User: The target is a spore coat protein from Tissierellales: MVINKNKWDIILKEENISTLRRINMSLKNPVSLSQINQKELLTVQDIVSSHQLISKKLGDYANQCQDAQLKQIFQQASQEASTTAQNLIQSL

The starting design is a 65-residue minibinder: SPRARRALKKFLALLVAMKEKFQEVLKPYQNSDDPGDIKSREWILDIISDLKKAIALIEEAIANA

How does it sit on the target?

Advisor: It lays two helices against a mostly helical surface. The structures and binding effects described here may be plausible, but all are computed rather than measured.

On the binder's first helix, Phe11 lies among target Ile47, His51, Thr84 and Leu88, and Phe22 among target Leu58, Ile73, Phe74 and Ala77. On the second, Trp43, Ile44 and Ile47 cover the patch around target Tyr61 and Phe74, while binder Asp46 and Asp50 form salt bridges with target Lys57.

User: What happens with binder Tyr29 to Ile and Ile44 to Phe?

Advisor: The pair ranks far lower than the start, which remains the baseline, the best design so far. Tyr29 only grazes target Asp67 and Leu70, whereas Ile29 meets target Lys7 in a shifted pose. Phe44 keeps target Phe74 and adds Trp8 and Leu70, but binder Phe22 and Val25 lose target Ile73. Disturbing that hydrophobic patch may be the cost, though neither mutation can be blamed alone.

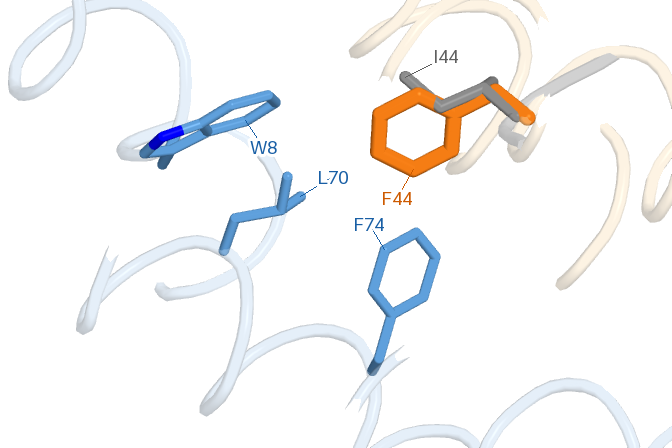
Ile44 to Phe, with the old binder overlaid on the new pose, the old side chain gray, the new one orange, and target Trp8, Leu70 and Phe74 blue. In every panel, a dashed line is a polar contact in that particular model; the discussion ignores those that don't recur across predictions.

User: And Ser40 to Asp?

Advisor: It scores about level with the baseline and is not kept. On the second helix, serine skims target Leu70 and aspartate rests against it more fully, but a carboxylate probably gains little from a hydrocarbon neighbour.

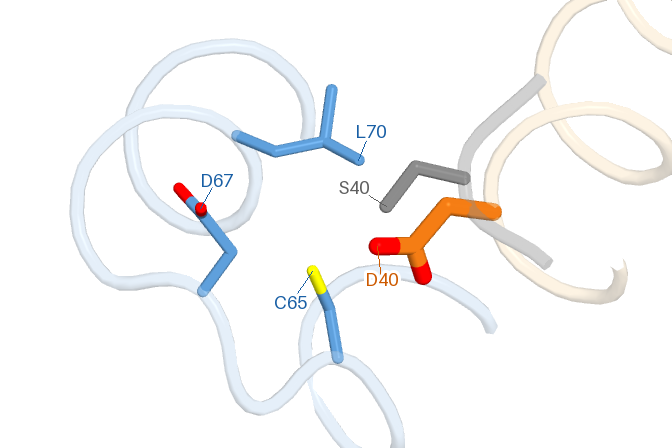
Ser40 to Asp, with target Cys65, Asp67 and Leu70.

User: What about Leu15 to Phe with Lys21 to Leu?

Advisor: The ranking hardly moves, so the baseline stays. Phe15 retains target His51 and adds Ile54, while position 21 leaves the edge of target Ile73 for Asn16. The pose shifts, bringing the first helix against target Leu20 and Leu27 and taking binder Phe11 off target Ile47 and His51. The gains and losses may cancel.

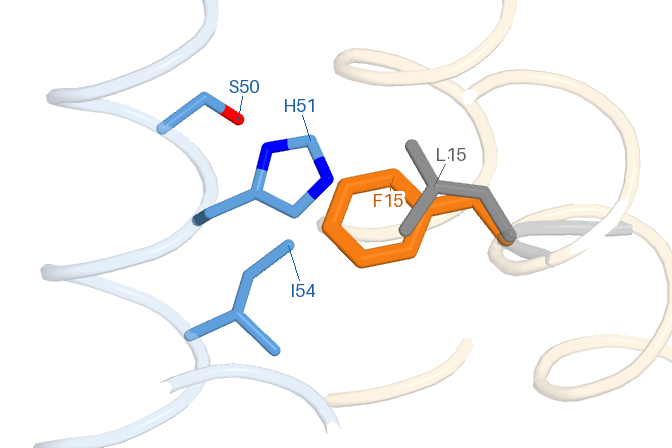
Leu15 to Phe, the old binder overlaid on the new pose, with target Ser50, His51 and Ile54.

User: How do Arg3 to Leu and Ile58 to Pro fare?

Advisor: Together they are expected neither to help nor to hurt, and are left behind. Arg3 hydrogen-bonds to the backbone of target Leu92; leucine's side chain cannot, and meets target Val31 as the pose shifts. Pro58 keeps isoleucine's contact with target Ile47. Proline usually strains a helix, but no net penalty shows here.

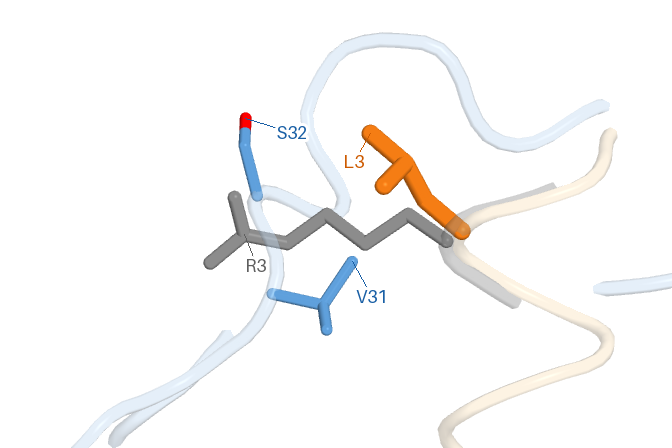
Arg3 to Leu, the old binder overlaid on the new pose, with target Val31 and Ser32.

User: What does Leu14 to Ala do?

Advisor: It scores above the start and becomes the baseline. Either side chain at this first-helix position only brushes target Thr84, while binder Leu57 gains contact with target Ile47. Trimming unused bulk may let the helices settle better, though the local contacts do not explain the gain.

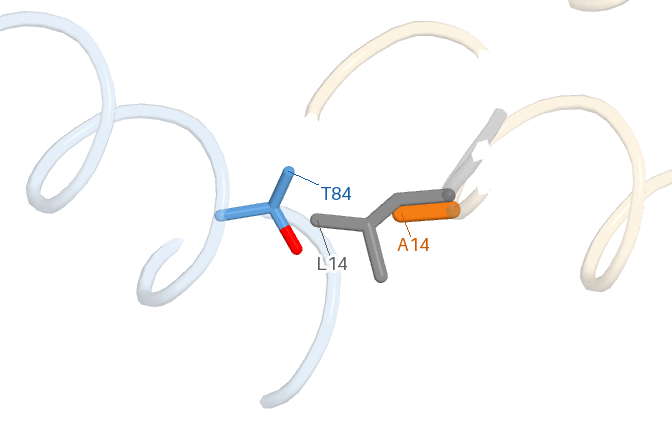
Leu14 to Ala, with target Thr84.

User: And Arg3 to Lys?

Advisor: It ranks about the same, so arginine stays. Lysine still touches target Leu92 but gives up arginine's hydrogen bonds to the backbone of target Ser91 and Leu92. Those bonds near the binder's tip seem to count for little.

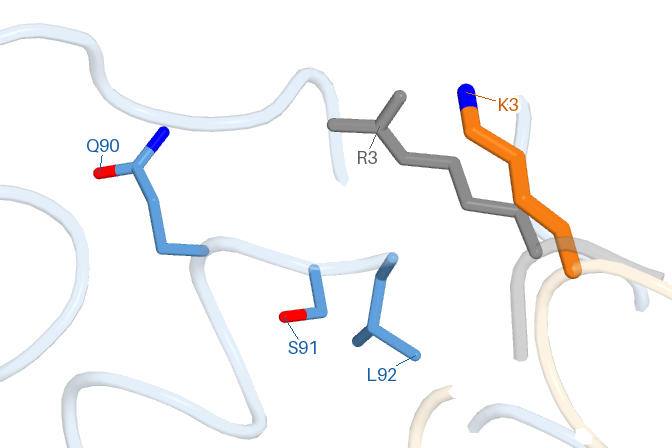
Arg3 to Lys, with target Gln90, Ser91 and Leu92.

User: What about Ile44 to Phe by itself?

Advisor: This mutation is expected to hurt and is dropped. Isoleucine rests on target Phe74, and the ring reaches target Leu70 as well. Added contact does not ensure a better fit: the rigid ring may be too bulky here, which could also account for part of the first round's loss.

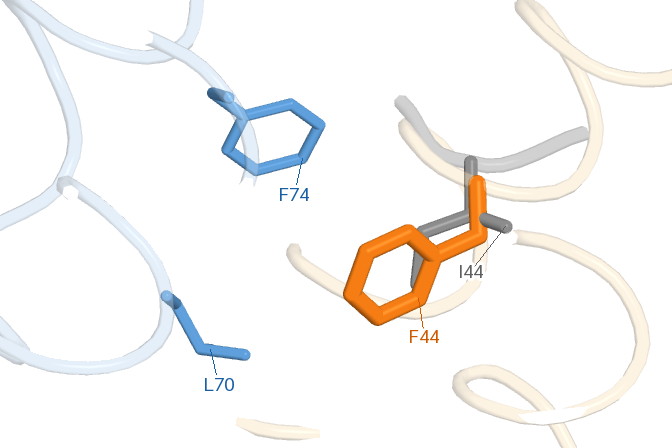
Ile44 to Phe, with target Leu70 and Phe74.

User: How about Ala4 to Leu with Leu15 to Thr?

Advisor: That variant ranks higher, and both first-helix mutations join the baseline. Where alanine scarcely reaches target Glu40, Leu4 lies against both Glu40 and Val44. Thr15 keeps leucine's contact with target His51 and adds a hydrogen bond to it, although binder Ser1 loses its backbone bond to target Glu40. Better hydrophobic cover and a polar partner for histidine could each help; this round cannot separate them.

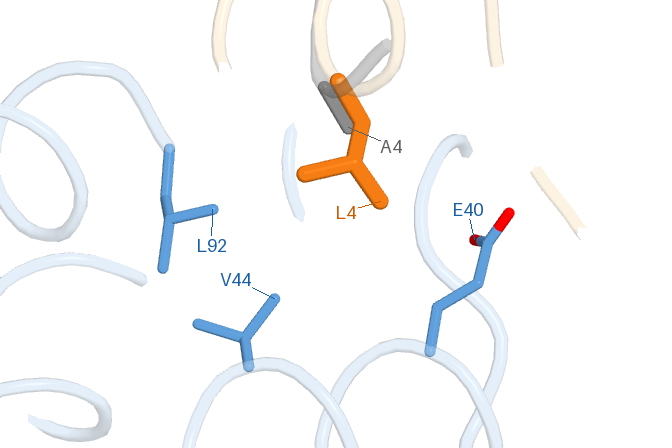
Ala4 to Leu, the old binder overlaid on the new pose, with target Glu40, Val44 and Leu92.

User: What comes of Trp43 to Met?

Advisor: It scores on a par with the baseline, which keeps tryptophan. Methionine holds target Tyr61, Gln64 and Phe74 but loses Cys65. A flexible hydrophobic chain apparently does much of the large ring's job.

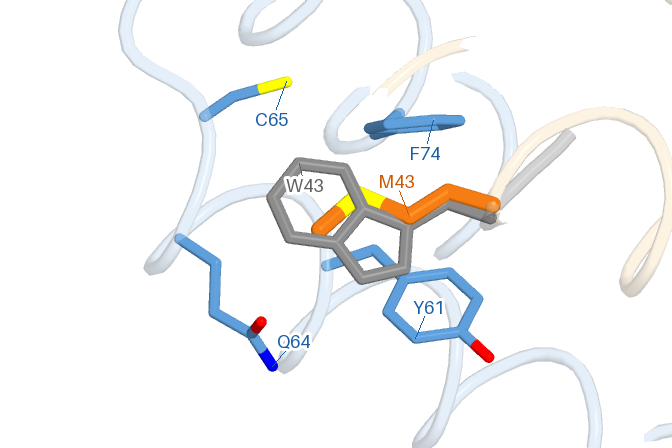
Trp43 to Met, with target Tyr61, Gln64, Cys65 and Phe74.

User: And Lys21 to His?

Advisor: No real change is expected, and lysine remains. It sits at the fringe of target Ile73 and Gln76, and histidine merely skirts Ile73, so neither seems to contribute much.

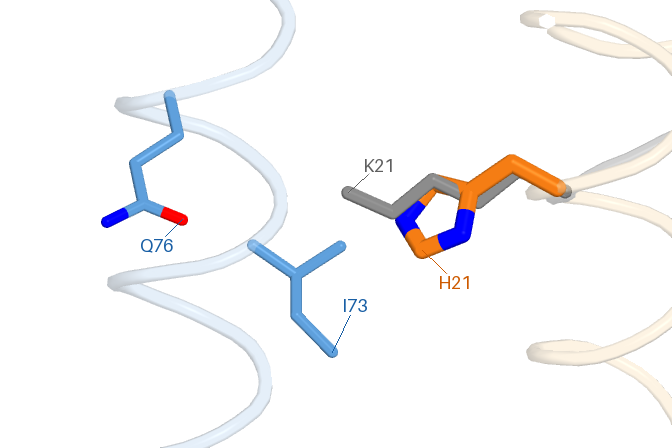
Lys21 to His, with target Ile73 and Gln76.

User: What about Asp46 to Ser with Asn64 to Gly?

Advisor: They rank alongside the baseline and are not adopted. Binder Asp46 touches target Ile3, forms a salt bridge with Lys57 and hydrogen-bonds to Tyr61. Serine hydrogen-bonds to both of the latter, perhaps making up for the missing charge. Binder position 64 has no lasting target contact either way.

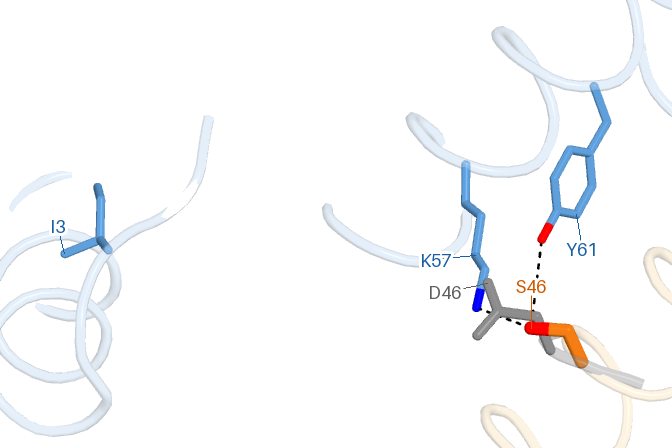
Asp46 to Ser, with target Ile3, Lys57 and Tyr61.

User: How does Leu4 to Arg do?

Advisor: It scores much the same, so leucine stays. Arginine leaves target Glu40 and Val44 to hydrogen-bond with the backbone of target Ser91, while binder Phe11 loses target Ile47 and His51 and gains Asn87. This looks like an even trade.

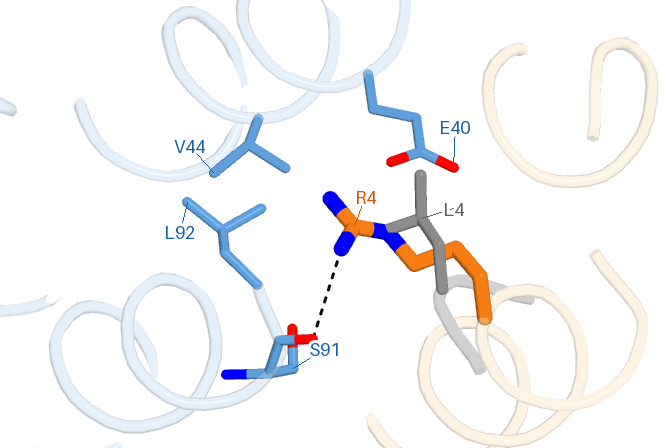
Leu4 to Arg, with target Glu40, Val44, Ser91 and Leu92.

User: And Phe22 to Glu?

Advisor: The ranking is essentially unchanged, and phenylalanine is retained. Its ring nestles among target Leu58, Ile73, Phe74 and Ala77, a patch glutamate hardly reaches. A new salt bridge from binder Lys21 to target Glu80 may compensate, but the contacts do not fully explain why losing so much packing is tolerated.

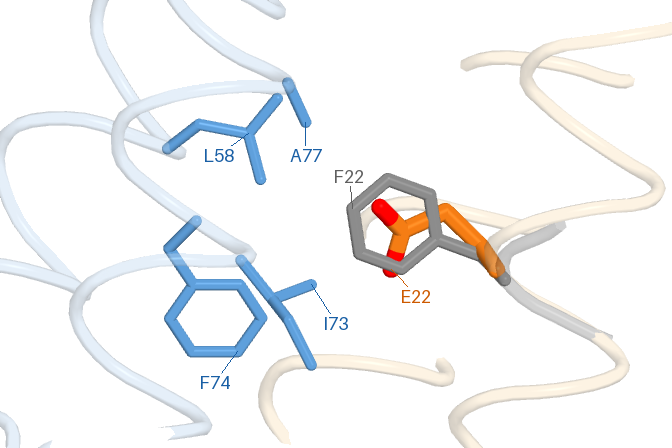
Phe22 to Glu, with target Leu58, Ile73, Phe74 and Ala77.

User: What happens with Asp46 to Ser and Ile47 to Phe?

Advisor: This pair scores below the baseline and is set aside. Ser46 bonds to target Tyr61 but not Lys57. Phe47 keeps target Leu58 and exchanges Tyr61 for Ile54 and Ala77, while binder Thr15 loses target His51. Since serine was tolerated earlier, the ring is the likelier cause, though this round does not isolate it.

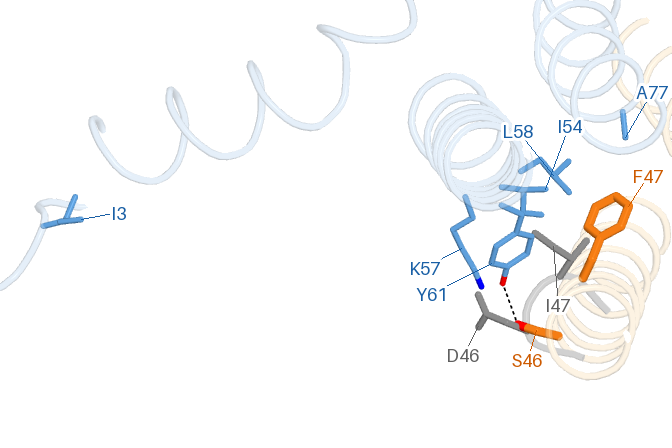
Ile47 to Phe and Asp46 to Ser, with target Ile3, Ile54, Lys57, Leu58, Tyr61 and Ala77.

User: What about Asp46 to Lys and Ile47 to Lys?

Advisor: They are expected to hurt greatly, and the baseline stands. The variant cannot be placed reliably on the target, so its contacts are unknown. Plausibly, Lys46 repels target Lys57, aspartate's former partner, while Lys47 puts a charge where isoleucine covered target Leu58 and Tyr61.

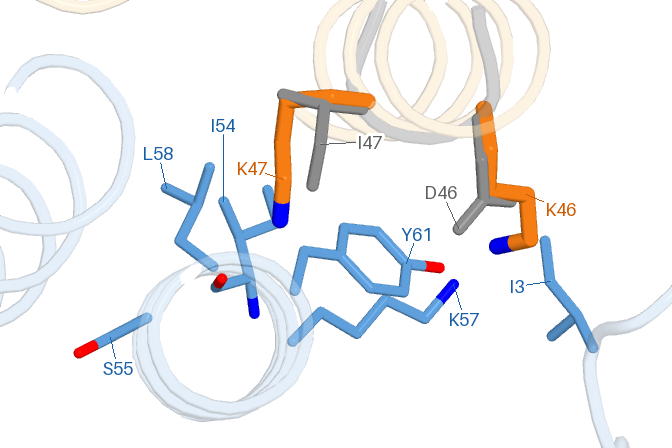
Ile47 to Lys and Asp46 to Lys, overlaid on the earlier design's pose, with target Ile3, Ile54, Ser55, Lys57, Leu58 and Tyr61.

User: And Phe11 to Ala?

Advisor: It ranks higher and is carried into the baseline. The ring touches target Ile47, His51, Thr84, Ala85 and Leu88, whereas alanine just grazes Thr84. Elsewhere, binder Leu57 gains target Asp46. Contacts are mostly lost, so they do not explain the result; perhaps the ring crowds the interface, and small, helix-favoring alanine relieves that.

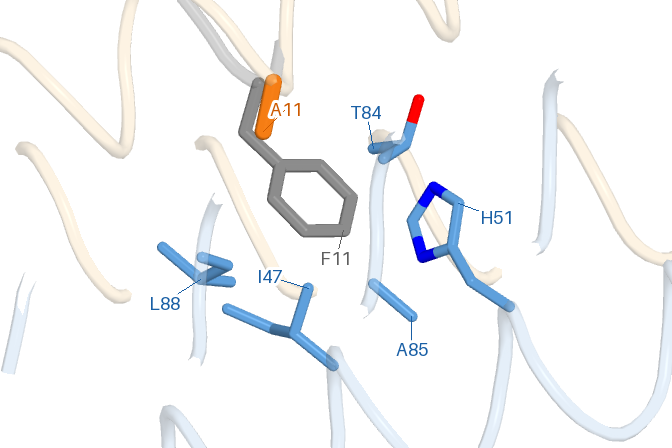
Phe11 to Ala, with target Ile47, His51, Thr84, Ala85 and Leu88.

User: What does Leu4 to Arg do on this baseline?

Advisor: Again it scores about level and is not kept. This time arginine stays against target Val44 and forms a salt bridge with target Glu40. Its long stem and charged tip appear to be worth about as much as leucine's packing on those residues.

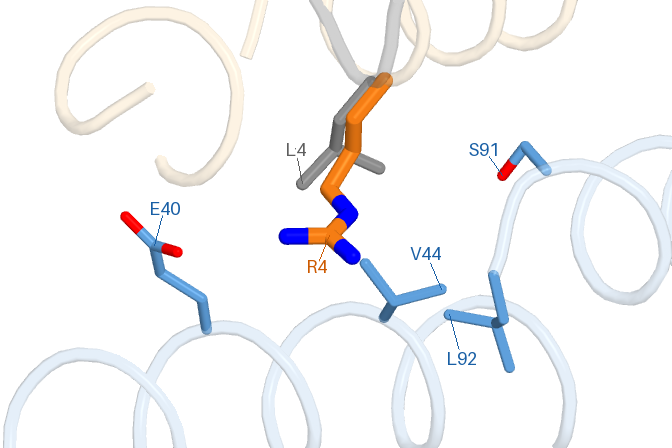
Leu4 to Arg, with target Glu40, Val44, Ser91 and Leu92.

User: And Ile47 to Phe alone?

Advisor: It ranks lower, so isoleucine stays. The ring again keeps target Leu58 and trades Tyr61 for Ile54 and Ala77. Binder Met18, Phe22 and Val25 lose target Ala81, Leu58 and Ile73 respectively, suggesting that bulk here pushes the first helix away.

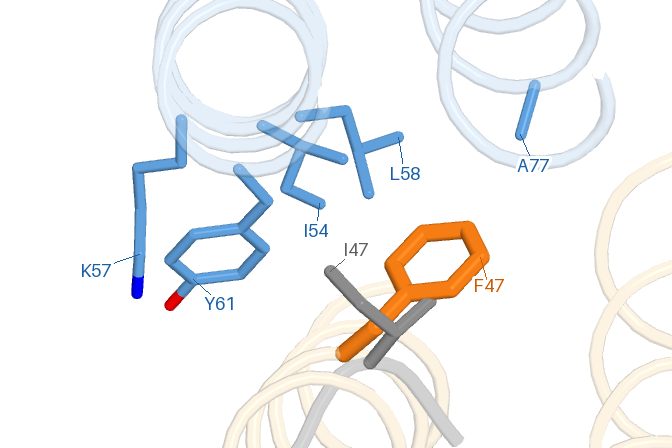
Ile47 to Phe, with target Ile54, Lys57, Leu58, Tyr61 and Ala77.

User: Which design is best overall?

Advisor: The one combining Ala4 to Leu, Phe11 to Ala, Leu14 to Ala and Leu15 to Thr. It ranks far higher than the start, and its interface is predicted with confidence.

Its sequence is: SPRLRRALKKALAATVAMKEKFQEVLKPYQNSDDPGDIKSREWILDIISDLKKAIALIEEAIANA

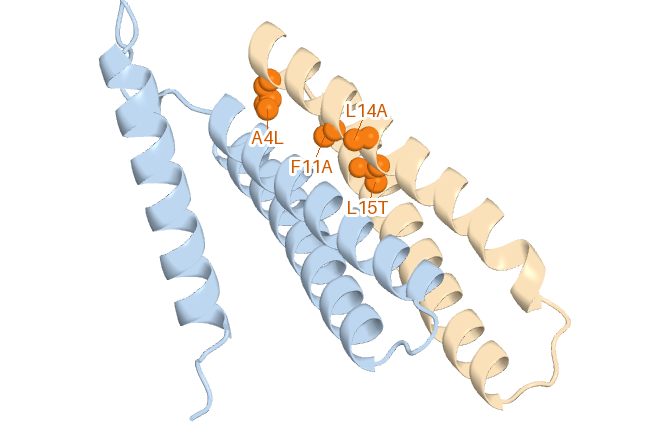
The whole final complex, with the target pale blue, the binder pale orange and side chains that differ from the start as orange spheres.

User: What does this target want from a binder?

Advisor: The predictions favor medium-sized aliphatic side chains at binder positions 44 and 47, where isoleucines cover target Phe74, Leu58 and Tyr61. Binder Trp43 and Phe22 share that patch, although methionine and glutamate, respectively, are tolerated. Target Lys57 is met by binder Asp46 and Asp50, and a hydrogen-bonding serine appears able to serve at 46.

Along the first helix, they favor small residues at 11 and 14, and the pairing of Leu4 against target Val44 with Thr15 bonded to target His51. Arginine does about as well at 4, while the changes at binder positions 3, 21 and 40 make little difference.

They disfavor phenylalanine at binder 44 or 47, especially Phe44 combined with Ile29, and strongly disfavor lysines at 46 and 47 together. On this surface, predicted binding seems to depend more on a side chain's fit than on how much of the target it touches.